# Redesigning a minibinder against a Helicobacter MORN repeat variant

The target was a MORN repeat variant from Helicobacter.

Target sequence: MGKITFKNSDEKGYEAIMKGYYESGKLKTEMTVKNDCLDGIAKEYYESGKLKMEGSYKDCGRDGVMKIYYESGNVKNELTASEDGQYDDKFYTEDGNLLGVVRYNGKAIESVKCAKKKLNDKEAKEIREKFIQLKLRQQDDEHDFIKKHCK

Starting binder sequence: MENEGPPTPERLRRLLRAVRRIYRMLRRMMRQGPFPADMNFIEFALRLLREEARNIRRMLRKF

Backbone model:
């Protein structure tokens, strides 16, 4: 269920706010569009109303840091875009400890690195391959995977 | 205030074109490899845009 509200809709440009809702009617998602591009803040909420994700876009590109939160309010993931479609996804425990970092290039997983464990080349390759399989199976246990393999 | 009156066919056609352009942009983002949180977010937005386009076309048929 959702709603699009257009603002300043004319032939020179427009701004739109897109909102999505849970079946309960509570707000789930919110994003801003300017002139055909995501441009502005983007937010997602747990059904409890607590913030689940926040980030921003500029000219259809991800801008700055995107944060994903545990329902407790602590940071779960911190995603930082770099040039040419590369980004790092930092994984945290609920207590705020860094577990590891997954580097992407577009859809490709370039590396998986542990925060407190130095991986040799063979270990890094094996963990990367296993993480790729996890993603292909669309399992939602990425934190458990990183925690297990990075201790 | 401004543009708050009943929509004209011209305004509806303009909005429909905008909705279609946003749809194509979001589809492009899906192909480029979204973050996990983005995937559900963008898929929802794509469904919403399809529904909005259908609604606008329905309103245009009344003119």
């Amino acid at each position: 269920m959702g709603k699009i509200t257009f603002k300043n809709s004319d032939e020179k440009g427009y701004e739109a706010i897109m909102k999505g809702y849970y079946e309960s009617g509570k707000l789930k998602t919110e994003m801003t569009v300017k002139n055909d591009c995501l441009d502005g803040i983007a937010k997602e909420y747990y059904e409890s109303g607590k913030l689940k994700m926040e980030g921003s876009y500029k000219d259809c590109g991800r801008d700055g840091v995107m944060k994903i939160y545990y329902e407790s309010g602590n940071v779960k993931n911190e995603l930082t875009a770099s040039e040419d479609g590369q980004y790092d996804d930092k994984f945290y425990t609920e207590d705020g400890n860094l577990l590891g970092v997954v580097r992407y290039n577009g859809k490709a997983i370039e590396s998986v690195k542990c925060a407190k464990k130095k991986l040799n080349d063979k270990e890094a390759k094996e963990i990367r391959e296993k993480f790729i399989q996890l993603k292909l199976r669309q399992q939602d246990d990425e934190h458990d995977f990183i925690k297990k393999h990075c201790k | 205030m401004e543009n708050e009156g009943p929509p004209t066919p011209e305004r509806l056609r303009r909005l429909l074109r905008a909705v279609r352009r946003i749809y194509r942009m979001l589809r492009r983002m899906m192909r480029q490899g979204p973050f996990p949180a983005d995937m559900n977010f963008i898929e929802f937005a794509l469904r919403l845009l399809r529904e909005e386009a259908r609604n606008i076309r329905r309103m245009l048929r009344k003119f």

All structures and binding effects described here came from computation, not from experiment.

## The middle loop and its flanking helices

In the first trial, the binder substitutions Asp38Met+Phe41Arg, both in helix 2, were predicted to be neutral. Asp38 had made a hydrogen bond to target Tyr57 and a salt bridge to target Arg62, whereas methionine simply rested against target Tyr57 and Met66. Arg41 replaced an aromatic ring with a charged group that paired with target Glu44 and hydrogen-bonded to the backbone of target Glu30. Gains and losses may have cancelled, and the starting design was kept.

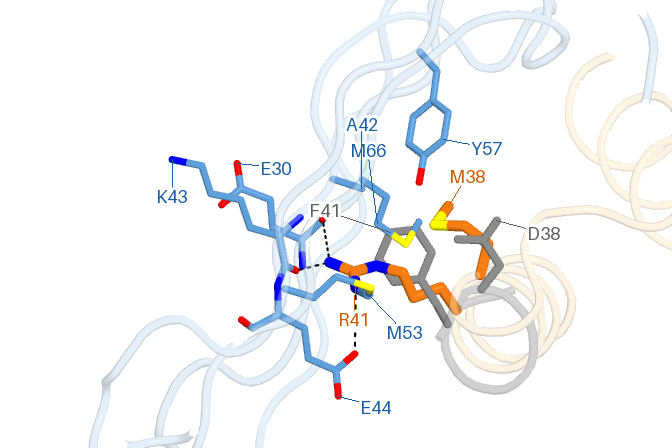
Asp38Met+Phe41Arg near target Glu30, Glu44, Tyr57 and Met66, with old side chains in gray, new ones in orange and target residues in blue. These views use one predicted model apiece and draw its polar contacts as dashes; the text follows the consensus of the predictions, so the two can differ.

Gln32Thr+Gly33Asp, where helix 1 runs into the loop, left predicted binding about the same. Residue 32 only grazed the target in either form. Asp33 added a salt bridge to target Arg62, but a charge pair may barely repay the cost of shedding water.

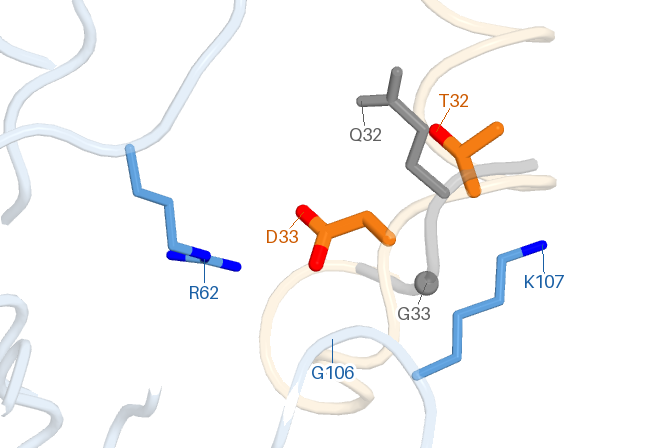
Gln32Thr+Gly33Asp beside target Arg62, Gly106 and Lys107.

Arg31Phe+Ala37Gly, on either side of the loop, was also predicted to be neutral. Neither position made much contact before or after. Binder Asp38 lost its salt bridge to target Arg62, again suggesting that this pairing was dispensable.

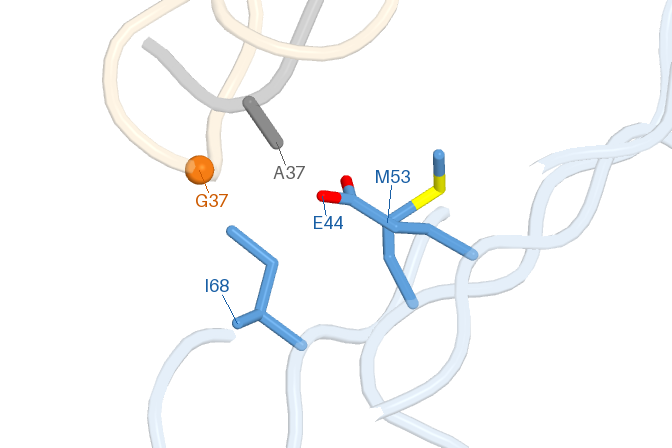
Ala37Gly with target Glu44, Met53 and Ile68.

Pro36Arg, at the start of helix 2, made no appreciable difference to predicted binding. Proline had skimmed target Lys135 and Glu142. Arginine approached the target's acidic Asp140 and Glu142 without forming a salt bridge.

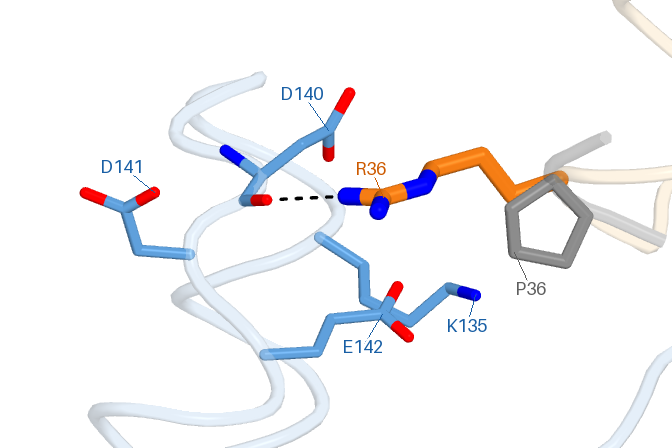
Pro36Arg near target Lys135, Asp140 and Glu142.

Pro36Ile was likewise predicted to be neutral. Isoleucine settled against target Leu79 and Tyr104, suitable partners for a hydrophobic side chain, yet the closer contact brought no clear benefit.

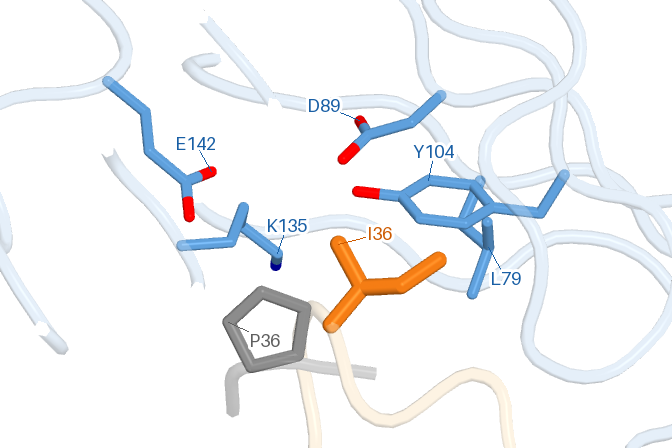
Pro36Ile with target Leu79, Tyr104 and Lys135.

With Gln32Asn+Phe44His, predicted binding was essentially unchanged. Residue 32 stayed on the fringe. In helix 2, Phe44 had lain over target Gly20, where the lack of a side chain leaves room for a ring, while histidine leaned on target Lys28 and Thr29 instead.

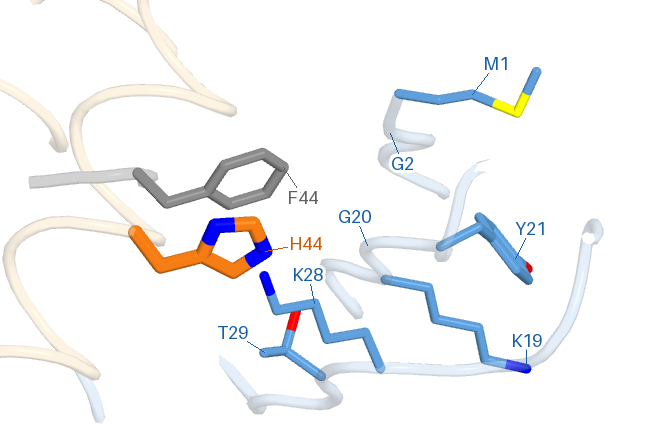
Phe44His near target Gly20, Lys28 and Thr29.

Gln32Arg+Phe44Tyr was predicted to be neutral too. Arg32 made only glancing contact, and Tyr44 covered target Gly20, Lys28 and Thr29 together. This patch seemed to accept several kinds of ring.

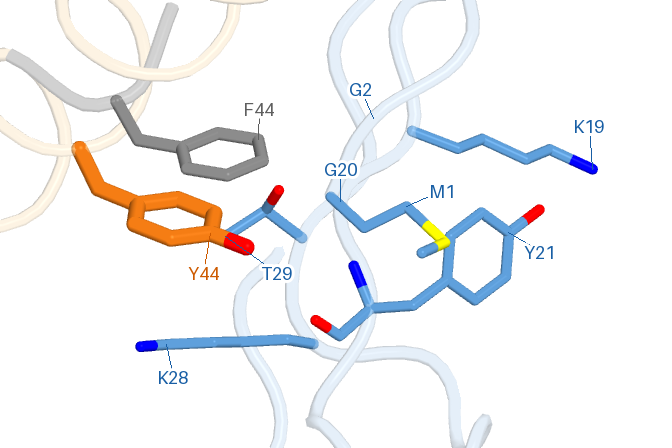
Phe44Tyr near target Gly20, Lys28 and Thr29.

Met30Phe, in helix 1, had little effect on predicted binding. Methionine had only brushed target Lys107, and phenylalanine found no lasting partner. The starting sequence remained the best design so far.

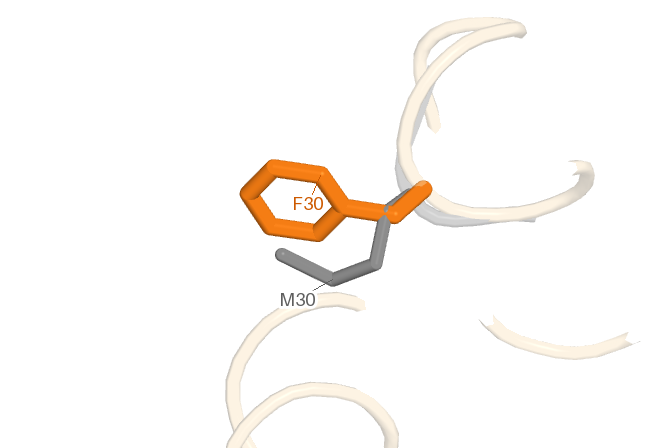
Met30Phe, with no target residue close enough to be drawn.

## The faces of the two helices

Met25Asn+Ala37Pro was predicted to improve binding. In helix 1, Met25 had rested against target Cys37, Leu38 and Cys60. The shorter, polar asparagine still met both cysteines and added a hydrogen bond to the backbone of target Asp36, in a loop. Ala37 had scarcely reached the target, but proline fitted against the hydrophobic Ile68 and Leu79 on the target's strands. Proline is also well tolerated in the first turn of a helix. Either substitution could have supplied the gain, and both were carried forward.

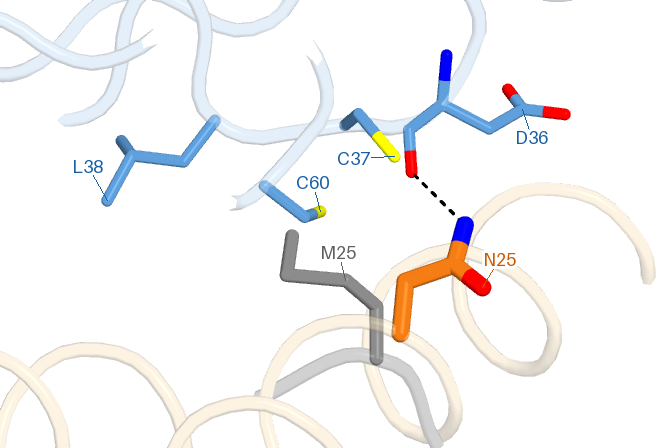
Met25Asn beside target Asp36, Cys37, Leu38 and Cys60.

Asn25Tyr+Met29Tyr was predicted to impair binding. Tyr25 stayed against the target's Asp36 loop but gave up the backbone hydrogen bond. Met29 had nestled among target Leu38, Tyr57, Cys60 and Gly61, whereas Tyr29 only grazed that patch. The rigid rings may have fitted poorly at either site, and the pair was dropped.

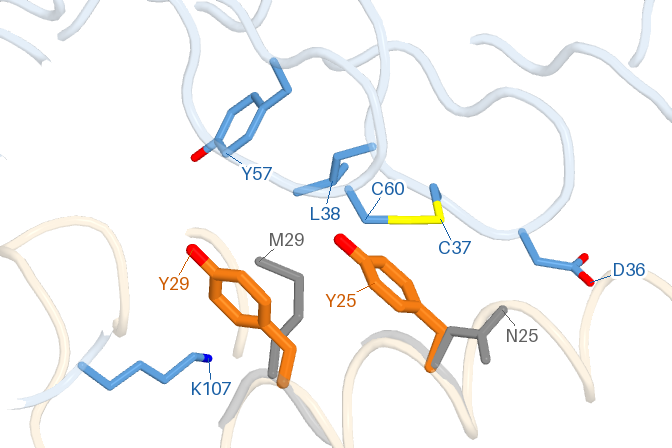
Asn25Tyr+Met29Tyr near target Asp36, Leu38, Tyr57 and Cys60, with the old binder laid onto the new pose.

For Leu15Tyr+Ala45Gly, predicted binding was stronger. Leu15 in helix 1 had touched target Phe6 and Tyr14, but tyrosine held no stable contact. In helix 2, glycine largely gave up alanine's contact with target Met18 and Met31. These losses did not explain the result. A small resettling of the helices may have helped, since binder Ile22 now reached target Tyr14 and binder Phe44 reached target Met18. Both substitutions joined the best design so far.

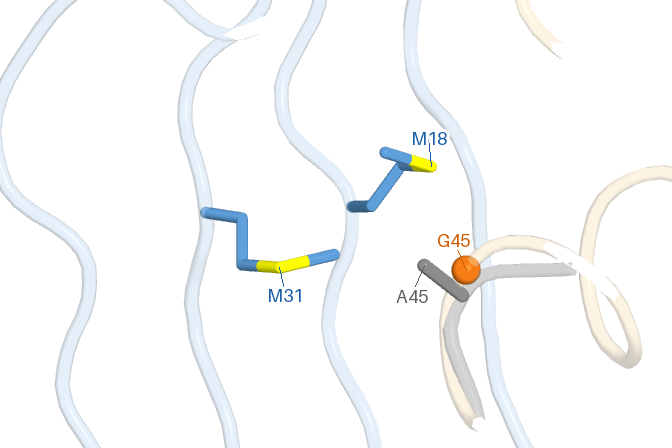
Ala45Gly opposite target Met18 and Met31.

Glu4Ile+Met29Phe was predicted to be deleterious. Residue 4, in the binder's opening loop, went from faint contact with target Asn8 to none that lasted. Phe29 met target Tyr57, Cys60 and Gly61 but lost methionine's hold on target Leu38, and binder Asn25 slipped off target Cys60. Tyr29 had also lost target Leu38, so flexible methionine may suit this spot better than a ring, although neither ring was tried alone. The pair was discarded.

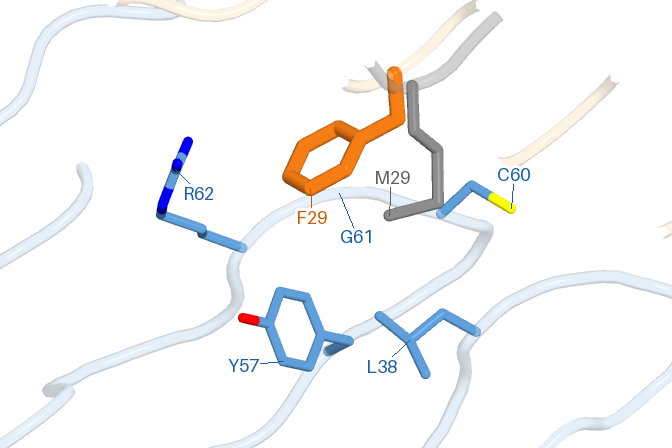
Met29Phe among target Leu38, Tyr57, Cys60 and Gly61.

## Helix 1 beside target Phe6 and Tyr14

Ala18His was predicted to be neutral. Alanine had touched target Phe6, and histidine kept that contact, reached target Tyr14 and hydrogen-bonded to target Asp36. Binder Ile22 lost its own contact with that tyrosine, however, and the best design so far stayed as it was.

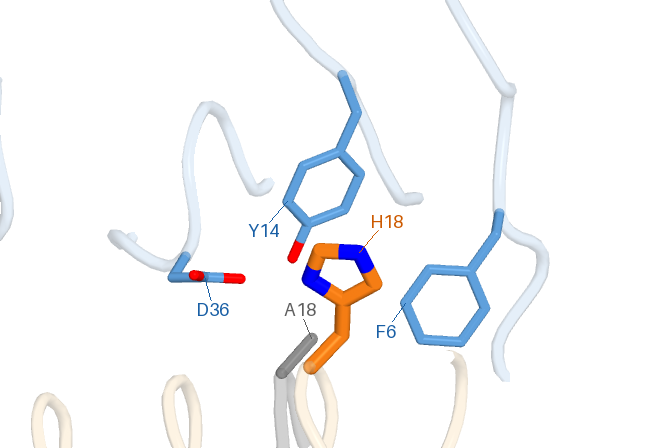
Ala18His with target Phe6, Tyr14 and Asp36.

Met1Val+Ala18His also left predicted binding about level. His18 made the same contacts as before, and the binder's first residue had no settled partner in either form.

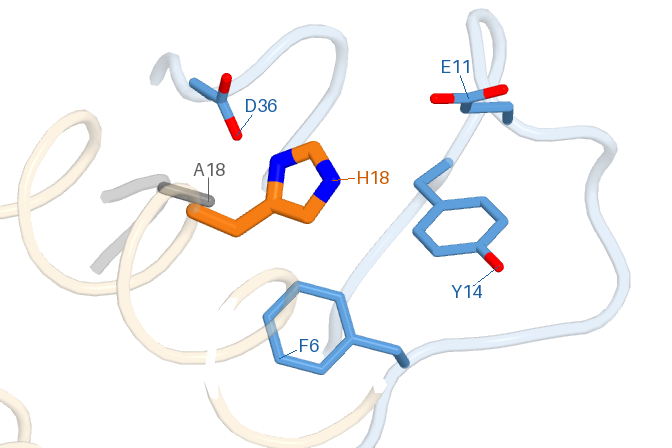
Ala18His with target Phe6, Glu11, Tyr14 and Asp36.

Ala18His+Arg50Lys was again predicted to be neutral. Position 50 in helix 2 did not engage the target, and His18 repeated its interactions. This time binder Ile22 kept target Tyr14, so that earlier loss could not by itself explain why histidine added so little. None of these substitutions was kept.

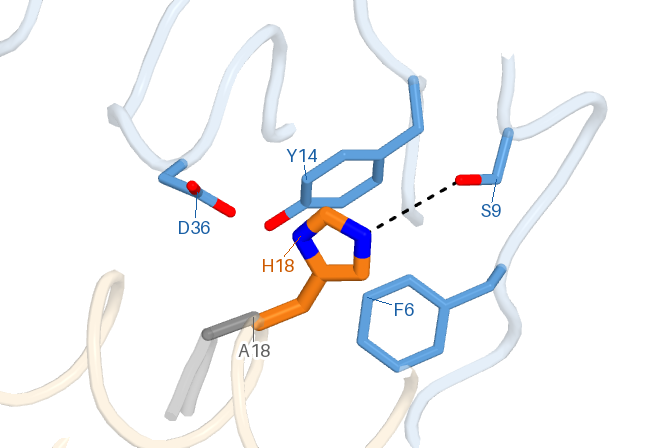
Ala18His with target Phe6, Ser9, Tyr14 and Asp36.

## Over the target's strands

Phe41Leu made little difference to predicted binding. The helix 2 phenylalanine had spread over a broad target patch that included Thr29, Met31, Ala42, Met53, Tyr57 and Met66. Of these, leucine retained Thr29, Met31 and Met53, suggesting that a smaller hydrophobic side chain could suffice. Phe41 stayed in place.

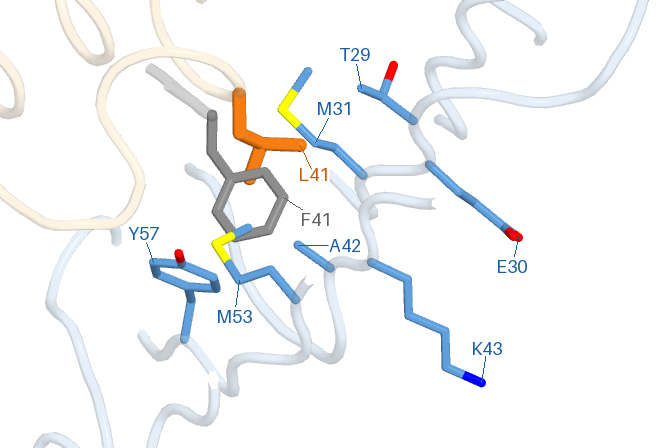
Phe41Leu over target Thr29, Met31, Met53 and Tyr57.

Phe35Pro, in the middle loop, was predicted to be beneficial. Phenylalanine had contacted target Leu79, Tyr87 and Tyr104, of which proline kept only Tyr87, so the contacts did not account for the gain. Proline restricts the backbone and may have steadied the loop in a suitable shape. The substitution was kept.

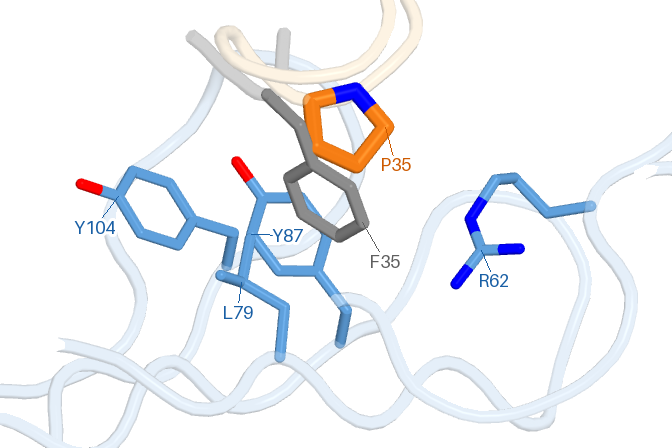
Phe35Pro near target Leu79, Tyr87 and Tyr104.

## The whole interface

The best design overall carried Leu15Tyr+Met25Asn+Phe35Pro+Ala37Pro+Ala45Gly. Its predicted binding was far stronger than that of the starting design, and its interface was modelled with confidence.

Final binder sequence: MENEGPPTPERLRRYLRAVRRIYRNLRRMMRQGPPPPDMNFIEFGLRLLREEARNIRRMLRKF

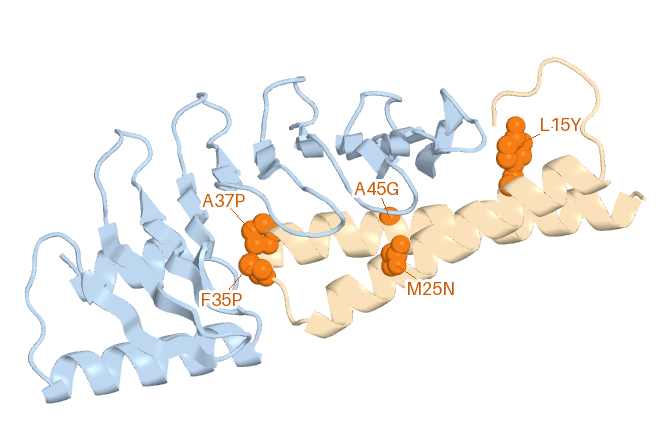
The final complex, with the target in pale blue, the binder in pale orange and side chains that differ from the start as orange spheres.

The predictions favored a largely hydrophobic binder face with a few well-placed polar groups. On helix 1, nonpolar Ala18, Val19 and Ile22 covered the region around target Phe6, while Leu26 and Met29 met target Leu38. Binder Arg21 paired with the charge of target Asp36, and Asn25 hydrogen-bonded to its backbone. On helix 2, Phe41, Phe44, Leu48 and Leu49 covered the target's methionine-rich strands, with leucine tolerated at 41 and other rings at 44. Binder Asp38 engaged target Tyr57 and Arg62, though its salt bridge appeared optional.

The favored substitutions were mostly compact: proline at 35, asparagine at 25 together with proline at 37, and glycine at 45 together with tyrosine at 15. The designs to avoid, by these predictions, were those with an aromatic ring at 29, including one that also traded the hydrogen bond at 25 for bulk. Extra salt bridges, or larger side chains at 18, 30 and 36, brought no clear predicted gain.